# Editing a nanobody against a Solirubrobacter protein

The target was a Solirubrobacter protein containing a pyridoxamine 5'-phosphate oxidase N-terminal domain, and the sequence used may be only one domain of it.

Target: MTSLRDLADESFVSLTTFRRSGEGVPTTVWVTADPDGDGLVVMTIDGSGKVKRVRGNPRVTLRPCGRLGKVDDDAPTVEATARVGAFTDRIEQAFKDAYGAEYHVIRGVERLTSDKQRVALHLTAA

Starting nanobody: QVQLQESGGGSVQAGGSLRLSCVASGSIFIFLYMDWYRQAPGKQRELVAGISAAGSTRYGDFVKGRFTISRDNAKNTVYLQMDSLKPEDTAVYYCAAVGASDGELSPPYWGHGTQVTVSS

Folding the sequences together gives this model.
């Protein structure tokens, strides 16, 4: 049985957030264990589609995937609830610890592609 | 708009070497990840090697030091040096690249593939 916290061992997950219609929208996101709890945290950008969808509907699903977004046919689906919160120093440190030098590259590309503020999605078991 | 083009494939005898190149065009930003995958007939596509924009590398278990990935960010090009080739390395080799937008990874861009054939 795959728990939400078990996905912290993945660098990436396929996160599905839902439109008002009920249509699921999968995106490949960076993830790590929430330093303040038993769930996961996702770093993302305020004003992104996934953040808007979460604010309208906090139900999400997660599946493990690689950095190309490939989800194996037999990959588990985990149900969770998402909450938008601040991208705190503790959360940033967790991502630095998980991604090492890659974190610096991710931040640099983000600054070139967005003028919006970084936020966190806190994921807890449904 | 983004296109990936592989080159450098061909036929060699076992123990030989090949150098693959993959050039990305139609992009003005640095890809976070550029990877090589391969697919033999009747098999699933599998990771050969990957490299990040920061230079961090990873290799499929079967590589065992025989292949070396590198990239030239200024040219949007990734290379795969393949040494000590074995008949088991016969496959179509595909270049893949991933960027980032809005706090998420882009869908992957794929090249058309280049054939590598290793005869005994």

The site spanned strands, helices and loops, mixing hydrophobic residues such as Phe12, Trp30, Leu68 and Ile106 with charged ones such as Lys50, Arg67 and Glu102. Numbering is sequential along each chain and follows no antibody scheme. Nothing was measured in a lab: structures and outcomes alike were computed.

Each trial was compared with the working design, the best so far. Edited residues are always the binder's, and their contact partners the target's.

## Trial 1: Leu32 to Pro, Glu104 to Asp, Ser106 to Gly

Leu32, in CDR1, rested on the target's helical Val105, Ile106 and Val109. In CDR3, Glu104 touched Thr27 and formed a salt bridge with Lys50, while Ser106 had no lasting partner. The predicted interaction suffered, and the edits were dropped. The pose shifted: Pro32 left the helix, Gly106 grazed Ile106, and Asp104 paired with Lys50 and Arg118. An extra salt bridge apparently could not offset the other changes.

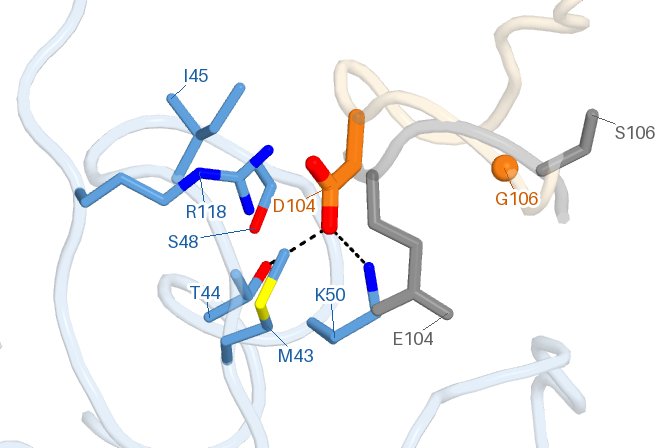
Glu104 to Asp and Ser106 to Gly near the target's Thr44, Lys50 and Arg118, with the old binder laid onto the new pose, old side chains gray, new ones orange and target residues blue. The close-ups each come from a single predicted structure, whose polar contacts are dashed; the text counts only contacts that most of the models share.

## Trial 2: Tyr33 to Leu, Gly50 to Asp, Ile51 to Val

Tyr33, in CDR1, lay against Phe12 and Arg67, and CDR2's Gly50 and Ile51 only brushed Arg67. The complex was predicted to be much less stable, and the edits were discarded. No reliable pose emerged. Losing the aromatic ring or crowding the glycine position could have been responsible.

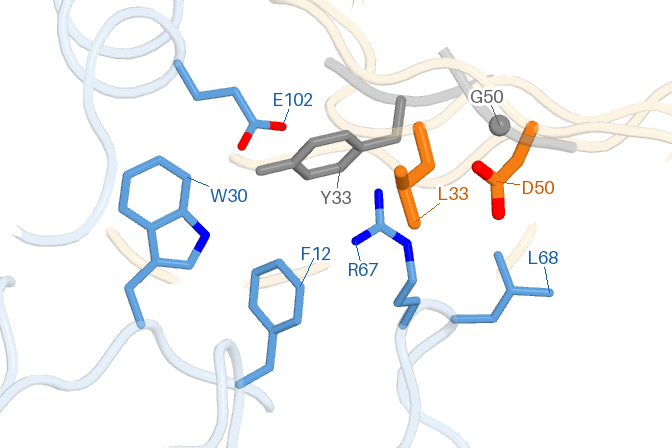
Tyr33 to Leu and Gly50 to Asp near the target's Phe12, Trp30 and Arg67.

## Trial 3: Gly50 to Leu, Leu105 to Tyr, Pro108 to Tyr

Gly50 skimmed Arg67. In CDR3, Pro108 touched Leu68, and Leu105 nestled among Phe12, Thr28, Trp30 and Arg67, hydrogen bonding to Thr28 backbone to backbone. The variant was expected to lose much of its affinity and was set aside. Its placement was uncertain, perhaps because three larger side chains overfilled the available space.

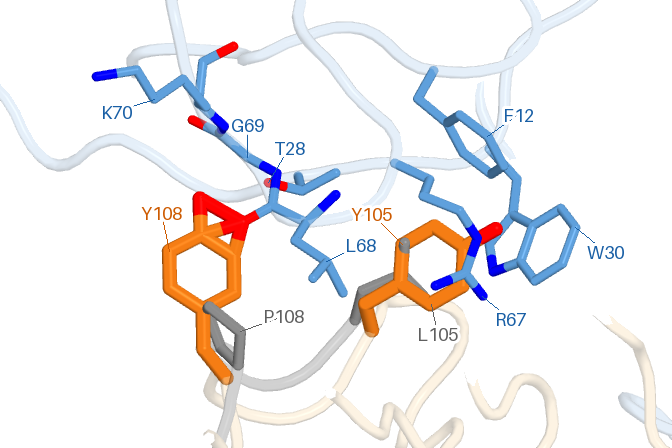
Leu105 to Tyr and Pro108 to Tyr near the target's Phe12, Trp30 and Leu68.

## Trial 4: Asp35 to Glu, Ala54 to Gly, Val98 to Met

Asp35, in CDR1, formed a salt bridge with Arg67. CDR2's Ala54 grazed Ala101 and Val105, and CDR3's Val98 leaned on Leu68. The prediction was a large affinity loss, so nothing was kept. There was no dependable pose, but longer side chains may have fitted poorly against the target's Arg67 and Leu68, even with the charge preserved.

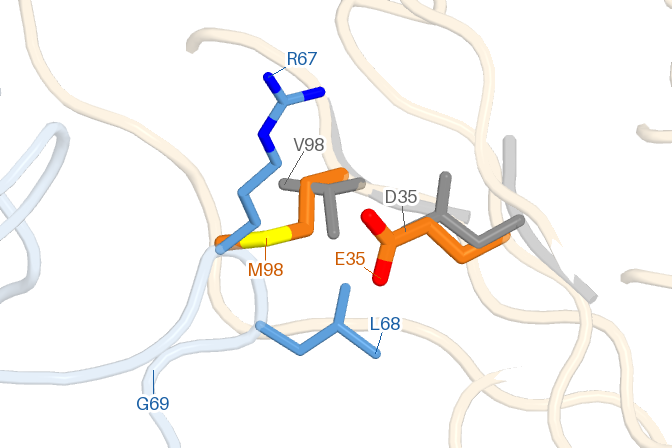
Val98 to Met and Asp35 to Glu beside the target's Arg67 and Leu68.

## Trial 5: Asp102 to Asn

Asp102, in CDR3, made backbone hydrogen bonds with Thr44 and Lys50. The edit was predicted to tighten binding and entered the working design. Asn102 retained only the bond to Lys50, so the contacts did not explain the gain. A neutral amide may have been easier to shield from water than a carboxylate.

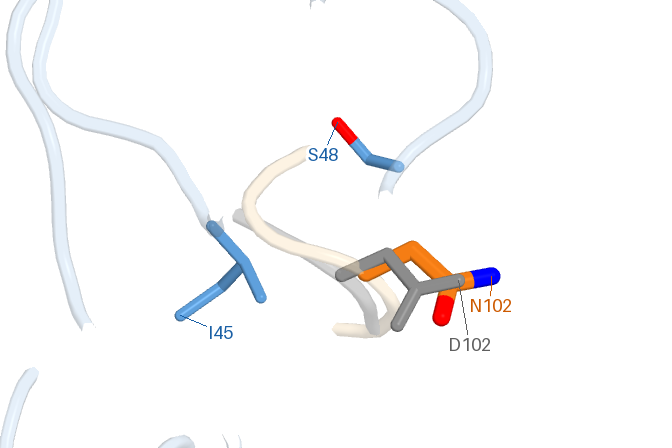
Asp102 to Asn near the target's Ile45 and Ser48.

## Trial 6: Leu105 to Arg

Leu105 occupied the pocket lined by Phe12, Thr28, Trp30 and Arg67. The variant came out far behind in the prediction, and leucine stayed. Arg105 hydrogen bonded to Arg67's backbone but lost Trp30 and the backbone bond to Thr28. The binder's Ala100 also left Trp30. A long, positive side chain probably suited neither the aromatic lining nor the neighboring arginine.

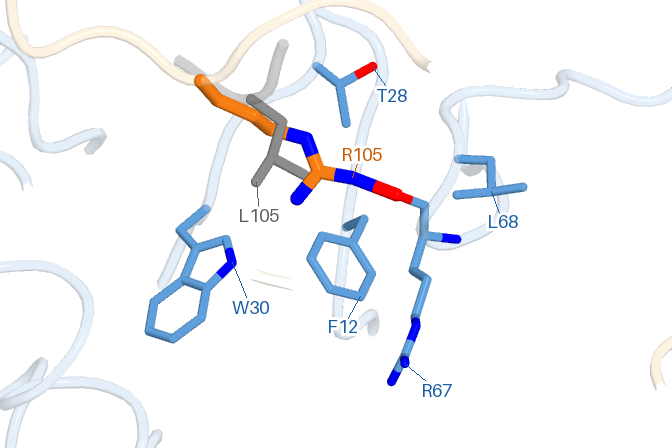
Leu105 to Arg among the target's Phe12, Thr28, Trp30 and Arg67.

## Trial 7: Ala53 to Ile, Arg58 to Thr, Asn102 to Phe

In CDR2, Ala53 brushed Val105, and Arg58 pressed against the like-charged Arg67. Asn102 made a backbone hydrogen bond with Lys50. The predicted interaction benefited, and all three edits were carried forward.

Ile53 lay on Val105 and Ile106, while Thr58 only skimmed Arg67. Phe102 settled among Ile45, Glu110, Ser114, Lys116 and Arg118, with a backbone hydrogen bond to Glu110. The binder's Leu32 moved toward Phe12 and Trp30. Added nonpolar packing and relief of charge repulsion were both plausible causes, but the trial could not separate them.

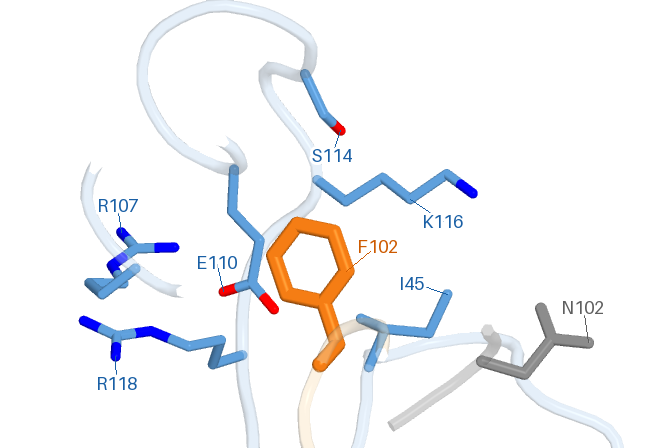
Asn102 to Phe among the target's Ile45, Glu110, Lys116 and Arg118, with the old binder laid onto the new pose.

## Trial 8: Ile28 to Thr

Ile28, in CDR1, had no persistent target contact. The modelled complex became less stable, and the edit was not kept. Thr28 had no partner either, but the binder's Leu32 lost Phe12, its Val98 lost Leu68, and its Gly103 lost a backbone bond to Trp30, although Glu104 gained a bond to Thr44. The effect was presumably indirect, through loop positioning.

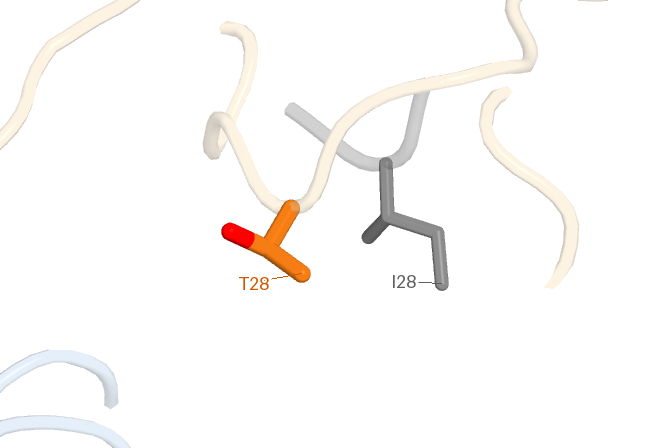
Ile28 to Thr, with no target residue close enough to be drawn.

## Trial 9: Ile51 to Thr

Ile51 lay at the fringe of Arg67. The variant was expected to keep about the same affinity, and the working design stood. Thr51 touched Arg67 just as lightly, suggesting that either branched side chain could serve here.

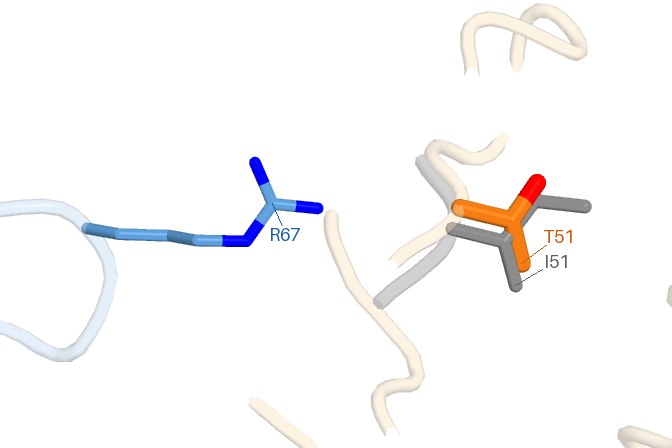
Ile51 to Thr near the target's Arg67.

## Trial 10: Tyr33 to Ser, Ser52 to Asp, Phe102 to Leu

Tyr33 covered Phe12 and Arg67, CDR2's Ser52 hydrogen bonded to Glu102, and Phe102 filled the pocket by Ile45. A large affinity loss was predicted, and the edits were dropped. No trustworthy pose was found. Two rings had gone and an acid had been put where it could repel the target's Glu102, and any of these might have hurt.

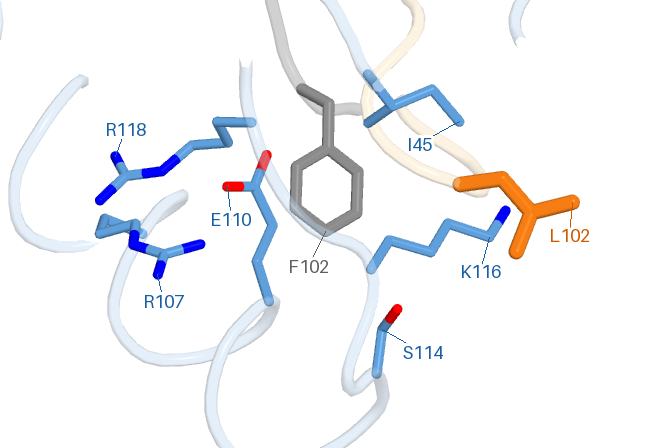
Phe102 to Leu near the target's Ile45, Glu110 and Arg118, with the variant laid onto the earlier design's pose.

## Trial 11: Ser56 to Ala

Ser56, in CDR2, hydrogen bonded to Glu102. Predicted binding was essentially no different, so serine remained. Ala56 only grazed Glu102, while the binder's Ile53 gained contact with it. The hydrogen bond seemed dispensable, perhaps because water or the new packing replaced it.

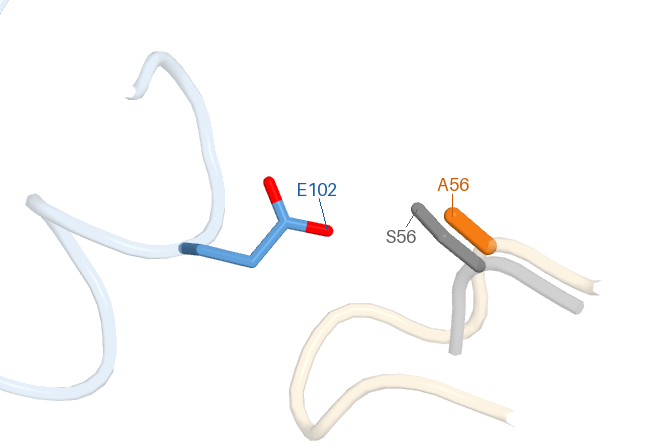
Ser56 to Ala beside the target's Glu102.

## Trial 12: Ile51 to Phe, Gly103 to Phe, Glu104 to Thr

Ile51 brushed Arg67. In CDR3, Gly103 bonded backbone to backbone with Trp30, and Glu104 touched Thr27 and paired with Lys50. The variant was predicted to fall far behind and was discarded.

Phe51 remained peripheral. Phe103 met Trp30, Met43, Tyr103, Ile106 and Arg107 but lost the backbone bond, and Thr104 reduced the salt bridge to a hydrogen bond. The binder's Phe102 also lost Arg118, and its Leu105 lost Trp30. The new packing probably came at the expense of the loop's overall fit.

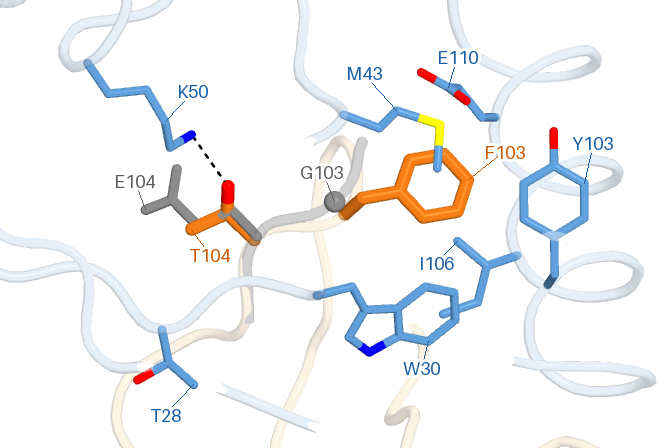
Gly103 to Phe and Glu104 to Thr near the target's Trp30, Met43 and Lys50.

## Trial 13: Ile28 to Thr, Leu32 to Gly, Gly99 to Arg

Leu32 now touched Phe12, Trp30, Glu102 and Ile106, while Ile28 and CDR3's Gly99 had no steady partners. The predicted interaction benefited, and all three edits joined the working design.

None of the new residues held a lasting contact. The binder's Ala96 gained Leu68 and its Leu105 gained Arg67 but lost Trp30, while its Ile30 left the target helix. These shifts did not clearly explain the result, though the loops may have settled differently. Ile28 to Thr had been unfavorable alone, so its companions evidently mattered.

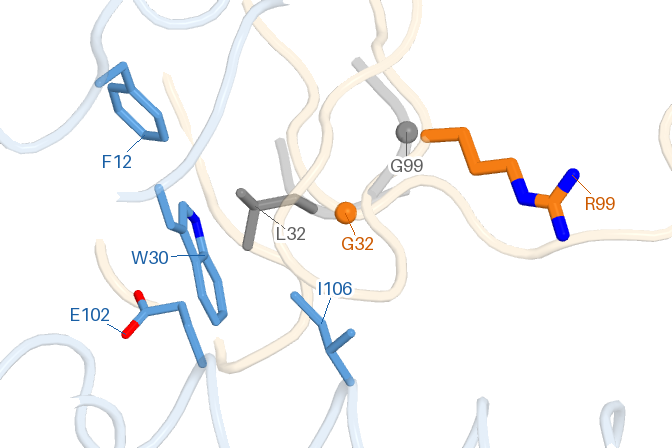
Leu32 to Gly and Gly99 to Arg, shown with the target's Phe12, Trp30, Glu102 and Ile106.

## Trial 14: Asp35 to Trp, Ser56 to Asp, Glu104 to Asp

Asp35 and Glu104 formed salt bridges with Arg67 and Lys50 respectively, and Ser56 now only skimmed Glu102. The complex was predicted to be far less stable, and nothing was retained. The pose could not be settled. Replacing Arg67's partner with a bulky ring, adding an acid near Glu102 and shortening Lys50's partner were all possible causes.

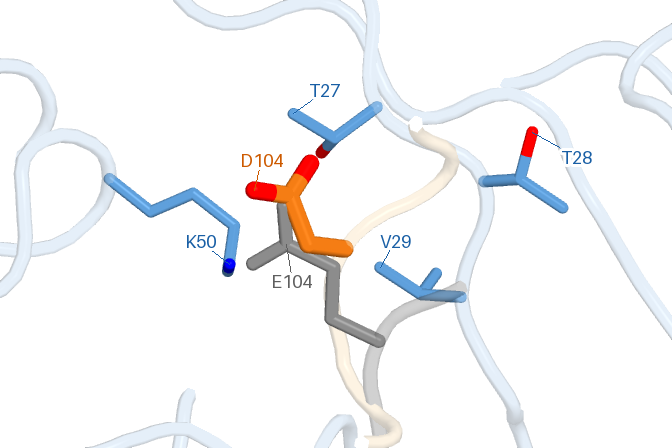
Glu104 to Asp near the target's Thr27 and Lys50, with the variant laid onto the earlier design's pose.

## Trial 15: Tyr33 to Asp, Val98 to Asp, Phe102 to Gly

Tyr33 touched Phe12, Arg67 and Glu102 and hydrogen bonded to Trp30. Val98 rested on Leu68, and Phe102 sat by Ile45. The variant was expected to lose affinity heavily and was dropped. No credible pose remained, plausibly because nonpolar packing had been removed from three places at once.

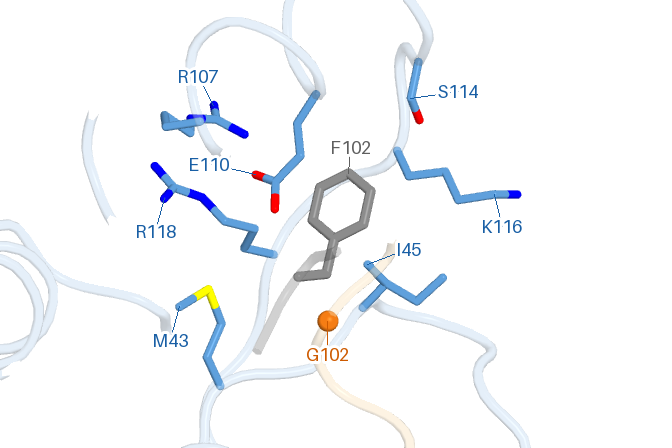
Phe102 to Gly near the target's Ile45, Glu110 and Arg118, with the variant laid onto the earlier design's pose.

## The resulting design

The best design came from trial 13 and carried Ile28 to Thr, Leu32 to Gly, Ala53 to Ile, Arg58 to Thr, Gly99 to Arg and Asp102 to Phe. It was predicted to bind far better than the start, with a confidently modelled interface.

Final nanobody: QVQLQESGGGSVQAGGSLRLSCVASGSTFIFGYMDWYRQAPGKQRELVAGISIAGSTTYGDFVKGRFTISRDNAKNTVYLQMDSLKPEDTAVYYCAAVRASFGELSPPYWGHGTQVTVSS

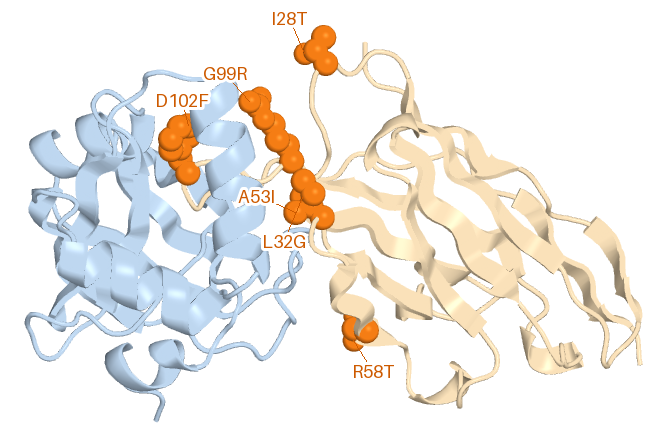
The whole final complex, with the target pale blue, the binder pale orange and side chains that differ from the start as orange spheres.

## What this target wants

The predictions favored a CDR3 with an aromatic ring at 102 in the target's Ile45 pocket, glycine at 103 against Trp30, glutamate at 104 for Lys50, and leucine at 105 beside Phe12. Elsewhere, they favored Tyr33 and Asp35 around the target's Arg67, Ser52 facing its Glu102, and nonpolar Ile53 on its helix. The binder's Tyr37, Ala96, Val98, Pro108 and Trp110 enclosed the target's Leu68 with largely hydrophobic side chains.

The predictions argued against arginine at binder position 105 and, less directly, against bulk at 35, 50 or 103, acids facing the target's Glu102, and loss of the rings at 33 and 102. Those warnings, like most of the preferences, rested on combined edits. Thr51 and Ala56 were each tolerated alone, marking binder positions with some freedom.